# A nanobody against a phage tail assembly protein

The starting design was a nanobody (VHH) modelled against a phage tail assembly protein from Pseudomonadota.

Target sequence: MNLNDNNDPGVIDVTPKPSSAPNNAAGEVTLDTPVQRGSQTITKVVVRKPRSGELRGTSLSALMQMDVIALTMVLPRVTVPTLTKPEIEALEPSDLAQLGAEMVNFLLPSADRIPASQST

Starting nanobody: ELQLVESGGGLVQAGGSLTVSCAASGRPLIPYDVGWSRQAPGKERELVAVIIYFDIIEYADTVKGRFTISRDNAKNTLYLQMNSLKPEDTAMYYCAAQAISRRDQTYWGQGTQVTVSG

Structure prediction before any mutation:
Amino acid sequence: MNLNDNNDPGVIDVTPKPSSAPNNAAGEVTLDTPVQRGSQTITKVVVRKPRSGELRGTSLSALMQMDVIALTMVLPRVTVPTLTKPEIEALEPSDLAQLGAEMVNFLLPSADRIPASQST
Amino acid sequence: ELQLVESGGGLVQAGGSLTVSCAASGRPLIPYDVGWSRQAPGKERELVAVIIYFDIIEYADTVKGRFTISRDNAKNTLYLQMNSLKPEDTAMYYCAAQAISRRDQTYWGQGTQVTVSG
Repeated sequence: MNLNDNNDPGVIDVTPKPSSAPNNAAGEVTLDTPVQRGSQTITKVVVRKPRSGELRGTSLSALMQMDVIALTMVLPRVTVPTLTKPEIEALEPSDLAQLGAEMVNFLLPSADRIPASQST
Repeated sequence: ELQLVESGGGLVQAGGSLTVSCAASGRPLIPYDVGWSRQAPGKERELVAVIIYFDIIEYADTVKGRFTISRDNAKNTLYLQMNSLKPEDTAMYYCAAQAISRRDQTYWGQGTQVTVSG
């Protein structure tokens, strides 16, 4: 892998951010690899704010560490459209990490959260 | 707001070792891709090592086998262990962070100087 190759997606961008930020609604992820469901293709998934009962079967500590088993258990309960456990297990690591980062953001105290993109 | 402060730079002899640290404040680093870049005089800034998608580590070819990136989430701190240092590793070393999902801006520290005398 060549970290300094401008054509290598997923590396930290050393160039200045463009004047228009990506349009990311709160909790929304555009999947790098869409989920196929018969004739339907799912390209965008929203992670909504979980309720405490939706965290059952795992722990806040495991979710805060982006534990794959914990994410696989909780994400089907809080994704829109709902992603099934097999669909979550088939995600590319980049997509699982993006969904996990949105989950972690909701579990942080409000002062520690990454803000949503601002719209003009 | 996320702030990054590097430390641990200094003068070291060729073949030596040095650890630089990056203390983050204002927000936890967990939902960020993080990494180290360096800039030698008269050259463009280049990535050296990254932790992306929370646990995937990649290195520039010029430092593989000599440098190790790590982080301590409890201390909100990123590290770069540099071994077998060469004069060409002389540069200002910068810590960087970019949100995994939200990709707003890249946050940079002010850098720490590493000078390798041969």

Residues are numbered sequentially along each chain, without an antibody numbering scheme. The nanobody's CDR1 lay against target L108 to P115, near the C terminus. Binder Y53 and F54 in CDR2, with I100 to R102 in CDR3, covered a largely helical patch comprising target M66 and S94 to E102. Framework residues L47 and W108 met the target's N-terminal segment.

All structures and outcomes here were computed, and none was confirmed by experiment. Each candidate carried one binder mutation and was compared with the template, the best design up to that point.

## CDR1 and the start of CDR3

P31Y replaced a CDR1 proline that rested on target I114. The mutation was predicted to be damaging. The tyrosine could not be placed reliably, so it is only an inference that its ring was too bulky for the site.

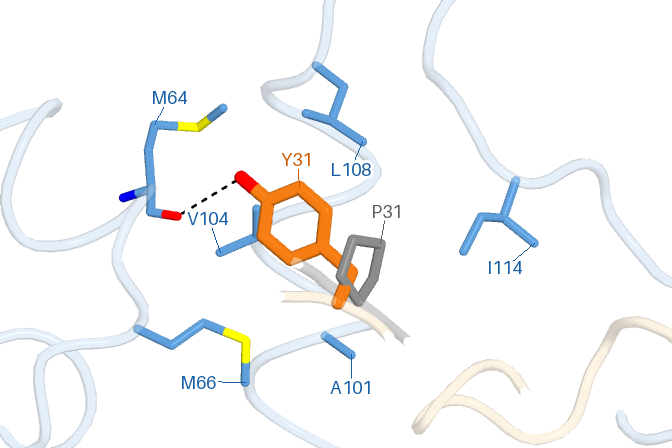
P31Y is shown with the old side chain in gray, the new one in orange and target residues, including V104, L108 and I114, in blue. The close-ups each come from a single predicted structure, whose polar contacts are dashed; the text goes by what most predictions agree on, which may be fewer bonds.

I100L altered a CDR3 residue lying against target A97, Q98 and A101. This was expected to hurt. No dependable geometry emerged, but since the two residues are isomers, shape probably mattered more than hydrophobicity alone.

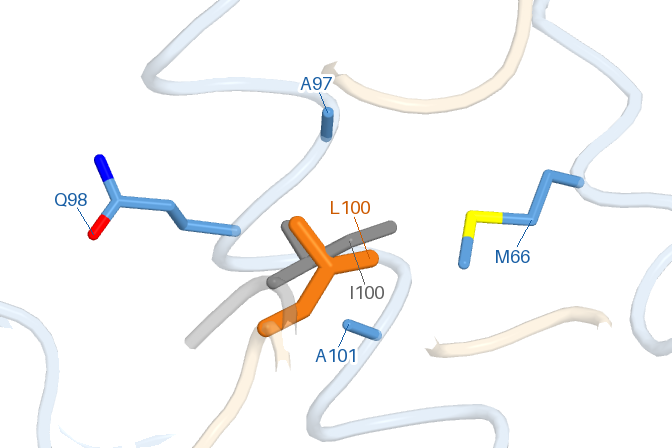
I100L is overlaid on the template's pose beside target M66, A97, Q98 and A101.

G35Y added a ring where glycine had only grazed target I12, and was predicted to be tolerated. The tyrosine reached target P16, while binder D33 left target I12 and binder T106 lost its hydrogen bond to target D13. Gain and losses may have cancelled, and glycine was retained.

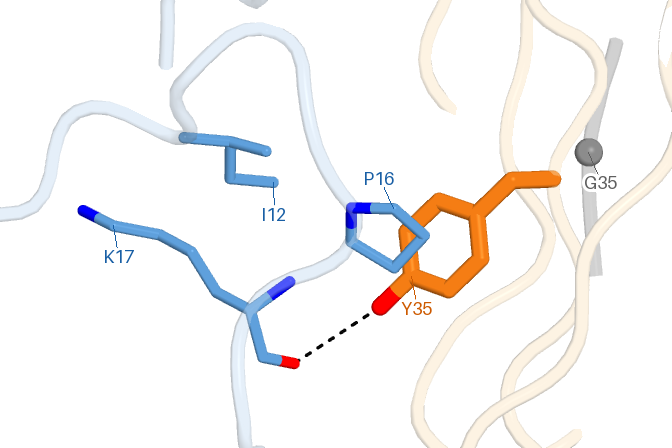
G35Y appears with target I12, P16 and K17.

Y32D exchanged a CDR1 ring lying on target I114 for a carboxylate. The prediction was a destabilized complex. The aspartate's position was uncertain, although a short, charged group would plausibly be a poor partner for isoleucine.

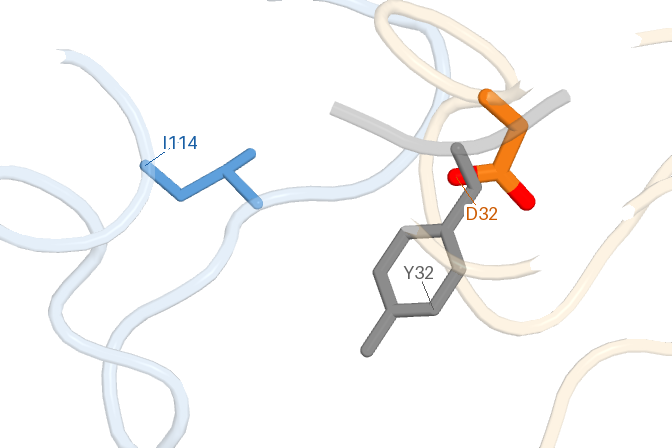
Y32D is drawn next to target I114.

Q98Y enlarged a CDR3 glutamine in faint contact with target V11, I12 and D13. It was expected to hurt, so the starting design remained the template. With no trustworthy placement for the ring, the contacts offered no explanation.

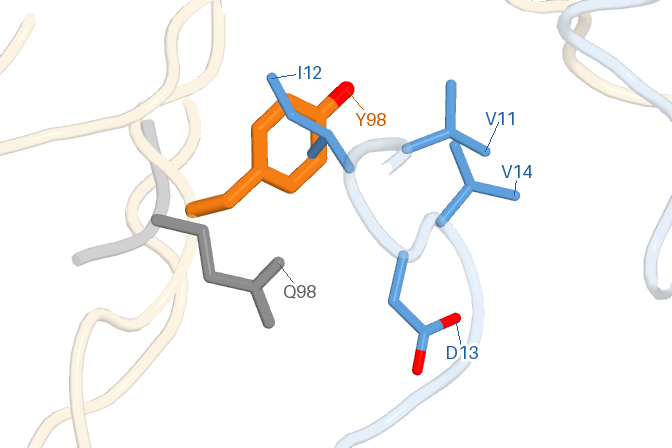
Q98Y is superimposed on the template's pose near target V11 to V14.

## CDR2 between the N-terminal segment and the helices

I52Y changed a residue that just brushed target G10. Predicted to be advantageous, this candidate became the template. The tyrosine lay against target M1 and G10, and CDR1 shifted its contacts: binder R27 hydrogen-bonded to target N105, and binder I30 and P31 met target M66 and V104, respectively, while CDR1 contacts with target D112, I114 and P115 were lost. The benefit may have come from closer local packing or from this wider adjustment.

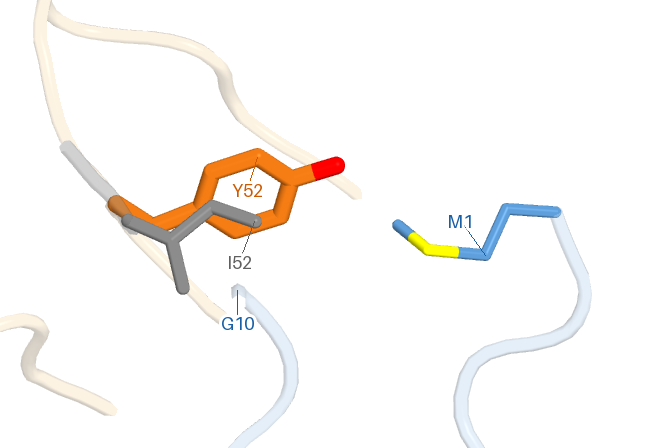
I52Y is shown with target M1 and G10.

Y53V shortened a side chain that spanned target P93, S94 and A97. It was predicted to be severely damaging. The valine had no reliable placement; presumably it was too small to cover the beginning of the helix as the flat ring had.

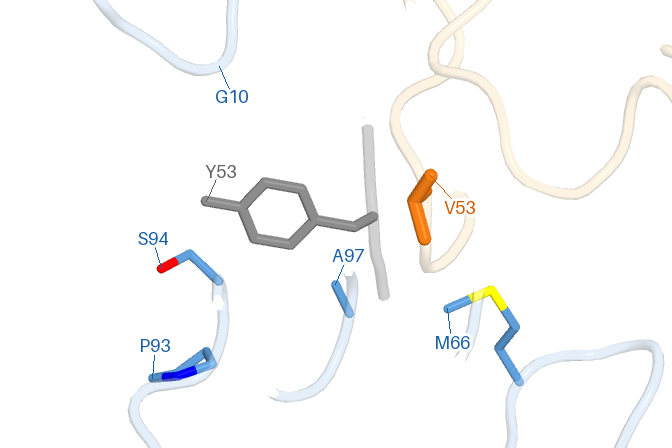
Y53V appears beside target P93, S94 and A97.

Y52L replaced the recently introduced tyrosine, which touched target M1 and G10. The mutation was expected to help and was carried forward. Leucine kept only the G10 contact, while binder P28, P31 and F54 regained target D112, I114 and M66, respectively. Some CDR1 contacts disappeared, including the bond to target N105. A ring was evidently unnecessary here, and leucine may have let the neighboring loops settle more comfortably.

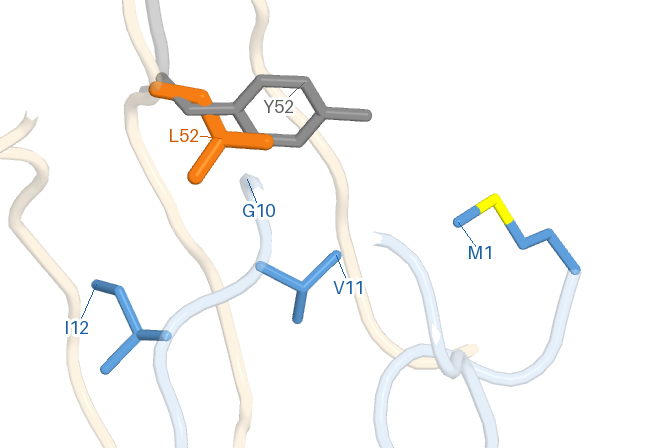
Y52L is drawn with target M1, G10, V11 and I12.

F54I removed a ring nestled among target M66, V68, L71, P93, L96 and A97. The complex was predicted to be strongly destabilized. Although the new arrangement was uncertain, a shorter, branched side chain probably could not fill this hydrophobic pocket.

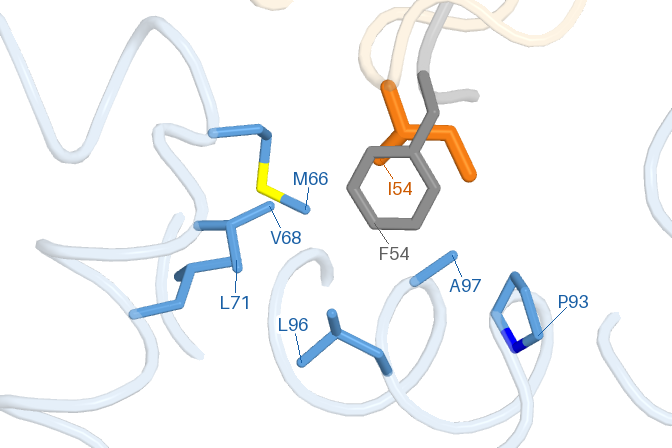
F54I is shown among target M66, V68, L71, P93, L96 and A97.

## CDR3 along the helix and flanking loops

R102Y replaced an arginine that formed a salt bridge with target E102 and a hydrogen bond to the backbone of target P115. It was expected to hurt. Tyrosine lay against target N24 and E102 and still hydrogen-bonded to the glutamate, but a neutral hydroxyl apparently could not make up for the charge pair and the backbone bond.

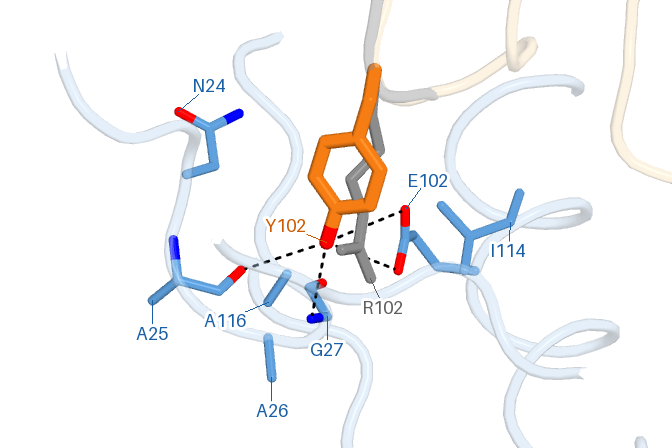
R102Y appears with target N24, E102 and I114.

D104E lengthened an acidic residue at the fringe of target S20 to P22. It was predicted to be tolerated, without a gain, and was not kept. Both the glutamate and binder R103 touched target I114, and binder Q98 bonded to the backbone of target D13. These peripheral additions seemed to contribute little.

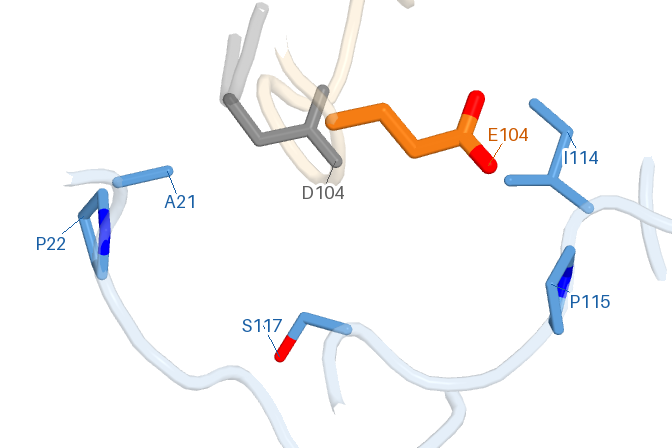
D104E is drawn near target A21, P22 and I114.

T106Y changed a threonine hydrogen-bonded to the backbone of target D13. The mutation was expected neither to help nor to hurt, and threonine stayed. Tyrosine bonded to the backbone of target T15 and leaned on target T15 and P16, while binder Q98 took over the bond to D13, suggesting an even exchange.

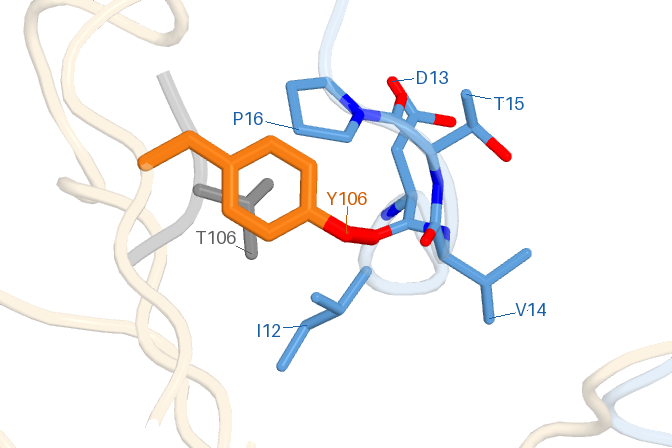
T106Y is shown along target I12 to P16.

I100L was tried again on the template carrying L52, where isoleucine touched target M66, A97, Q98 and A101. Here it was predicted to be highly damaging. Leucine kept target M66 and A101 but lost the other two, and binder F54 lost target M66. New contacts from binder P31 to target A101 and V104 did not compensate. Both attempts suggested that isoleucine's branch near the backbone suited this helical surface.

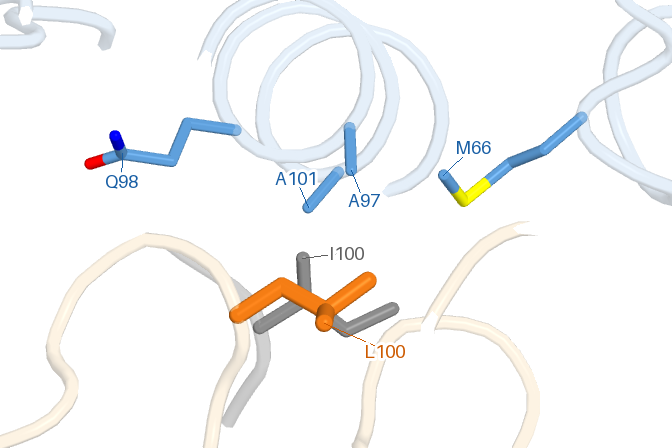
I100L appears against target M66, A97, Q98 and A101.

## The CDR2 pocket and its surroundings

F54W enlarged the ring in the pocket lined by target M66, V68, L71, P93, L96 and A97. This was expected to hurt badly, and the tryptophan could not be positioned with confidence. Together with F54I, the result implied a pocket matched to phenylalanine in size and shape.

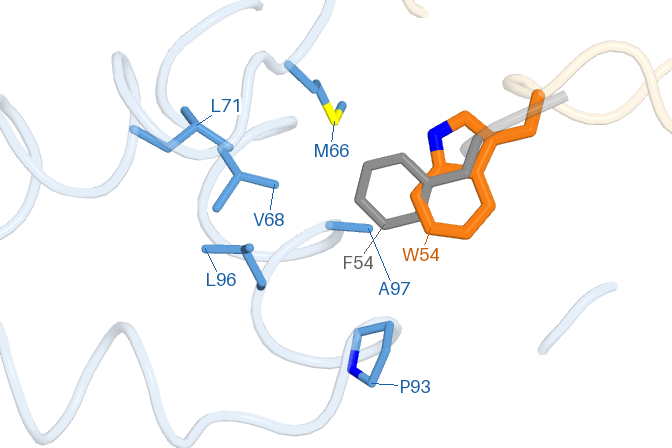
F54W is drawn amid target M66, V68, L71, P93, L96 and A97.

E58Y replaced a glutamate resting on target M1. The candidate was predicted to be neutral and was set aside. Tyrosine met target P9 instead, while binder L47 lost its backbone bond to target N4 and its contact with target I12, and binder V50 left target L3. The new packing may only have offset those losses.

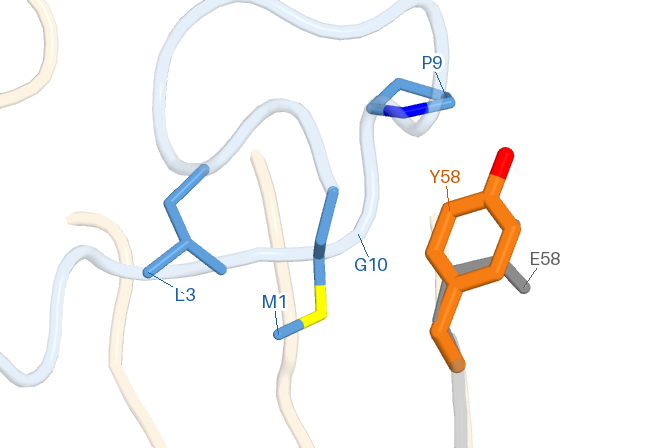
E58Y is shown with target M1, L3, P9 and G10.

L52V trimmed the leucine lying on target G10. It was predicted to destabilize the complex greatly. Valine scarcely reached the glycine, binder Y53 lost target P93, and binder F54 traded target V68 and L71 for Q65. Position 52 thus appeared to help seat the adjacent rings. Valine and isoleucine both branch at the beta carbon and both ranked below leucine, so that shape may have been awkward here.

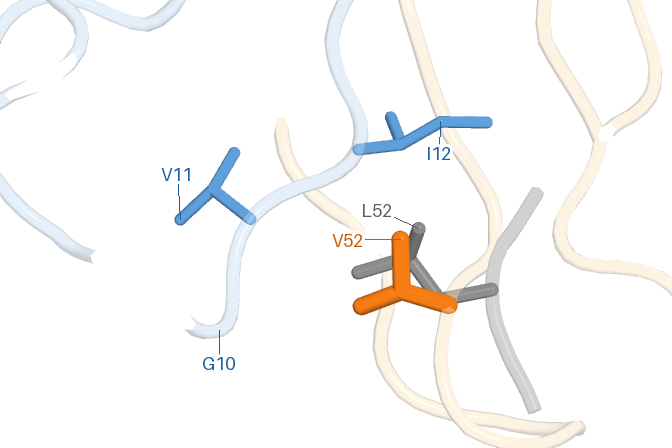
L52V appears beside target G10, V11 and I12.

## CDR1 and CDR3 beside the target's terminal segments

P31L returned to the CDR1 proline on target I114. Leucine was predicted to stabilize the complex and entered the template. It kept that contact and added target A101 and V104. Elsewhere, binder E58 gained target L3 and binder R102 gained target I114, while binder P28 lost target D112 and binder I100 lost target M66. A flexible aliphatic side chain probably bridged the helix and the C-terminal tail in a space ill suited to tyrosine.

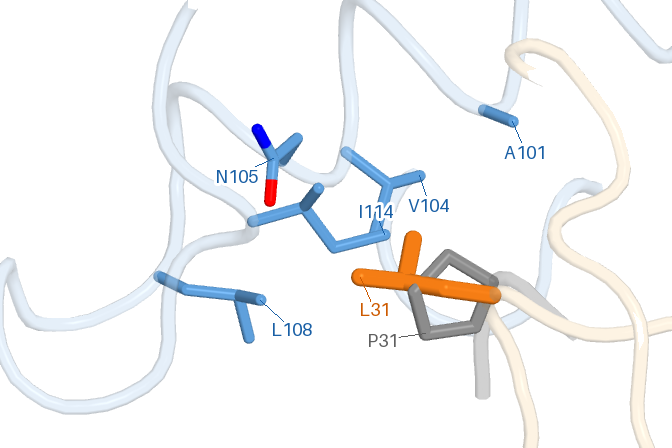
P31L is drawn with target A101, V104, N105, L108 and I114.

Q98R altered the CDR3 glutamine that skimmed target V11 to D13. It was predicted to be tolerated but was not adopted. Arginine bonded to the backbone of target V11 and lay on target I12, which binder L47 relinquished. Its flexible chain may have fitted where tyrosine had not, while largely redistributing contacts.

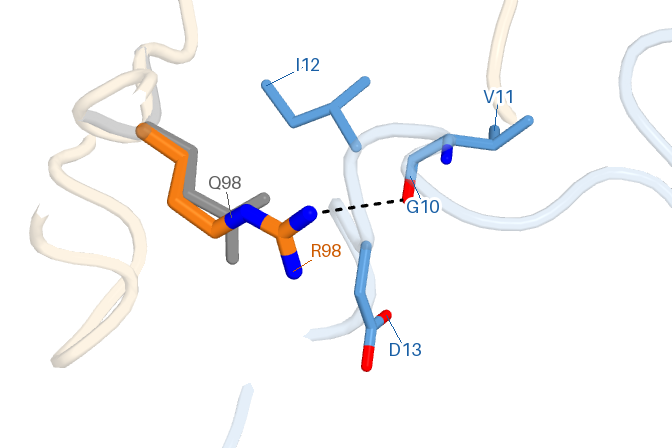
Q98R is shown along target G10 to D13.

Q105L replaced a CDR3 glutamine in marginal contact with target S19. The mutation was predicted to be advantageous and was kept. Leucine only grazed target I114, and binder T106 lost its bond to the backbone of target D13, so the contacts did not explain the gain.

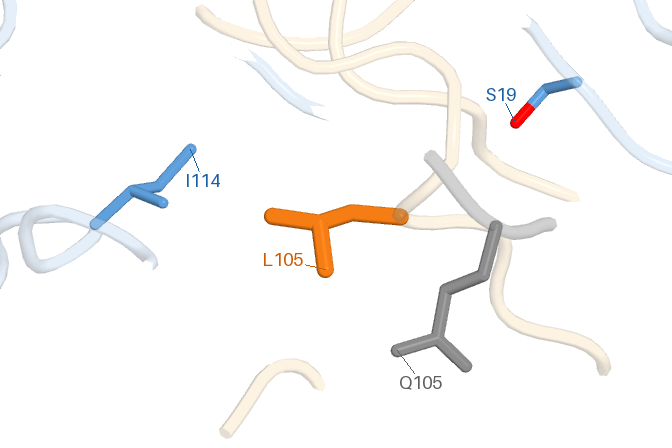
Q105L appears with target S19 and I114.

## The interface as a whole

The best design combined P31L+I52L+Q105L. It was predicted to form a far more favorable complex than the starting nanobody, and its interface was modelled with confidence.

Final nanobody: ELQLVESGGGLVQAGGSLTVSCAASGRPLILYDVGWSRQAPGKERELVAVILYFDIIEYADTVKGRFTISRDNAKNTLYLQMNSLKPEDTAMYYCAAQAISRRDLTYWGQGTQVTVSG

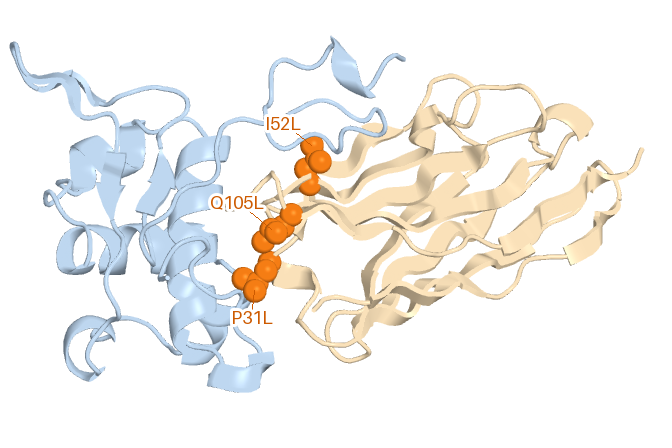
The whole final complex is shown with the target in pale blue, the binder in pale orange and the side chains that differ from the start as orange spheres.

The predictions favored closely fitted hydrophobic side chains on the target's helical patch: binder F54 in the pocket beside target V68 and L71, binder Y53 across target P93, S94 and A97, and binder I100 against target A97 and A101. Leucine was preferred at binder position 52, beside those rings, at position 31, between helix and tail, and for unclear reasons at position 105. The predictions also favored keeping binder Y32 on target I114 and the positive charge of binder R102 opposite target E102.

The binder changes to avoid, by the same predictions, were resizing F54, shrinking Y53 or L52 to valine, exchanging I100 for leucine, placing aspartate at 32, and placing tyrosine at 31, 98 or 102. Positions 35, 58, 104 and 106 accepted the mutations tried, as position 98 accepted arginine, but their new contacts brought no expected benefit.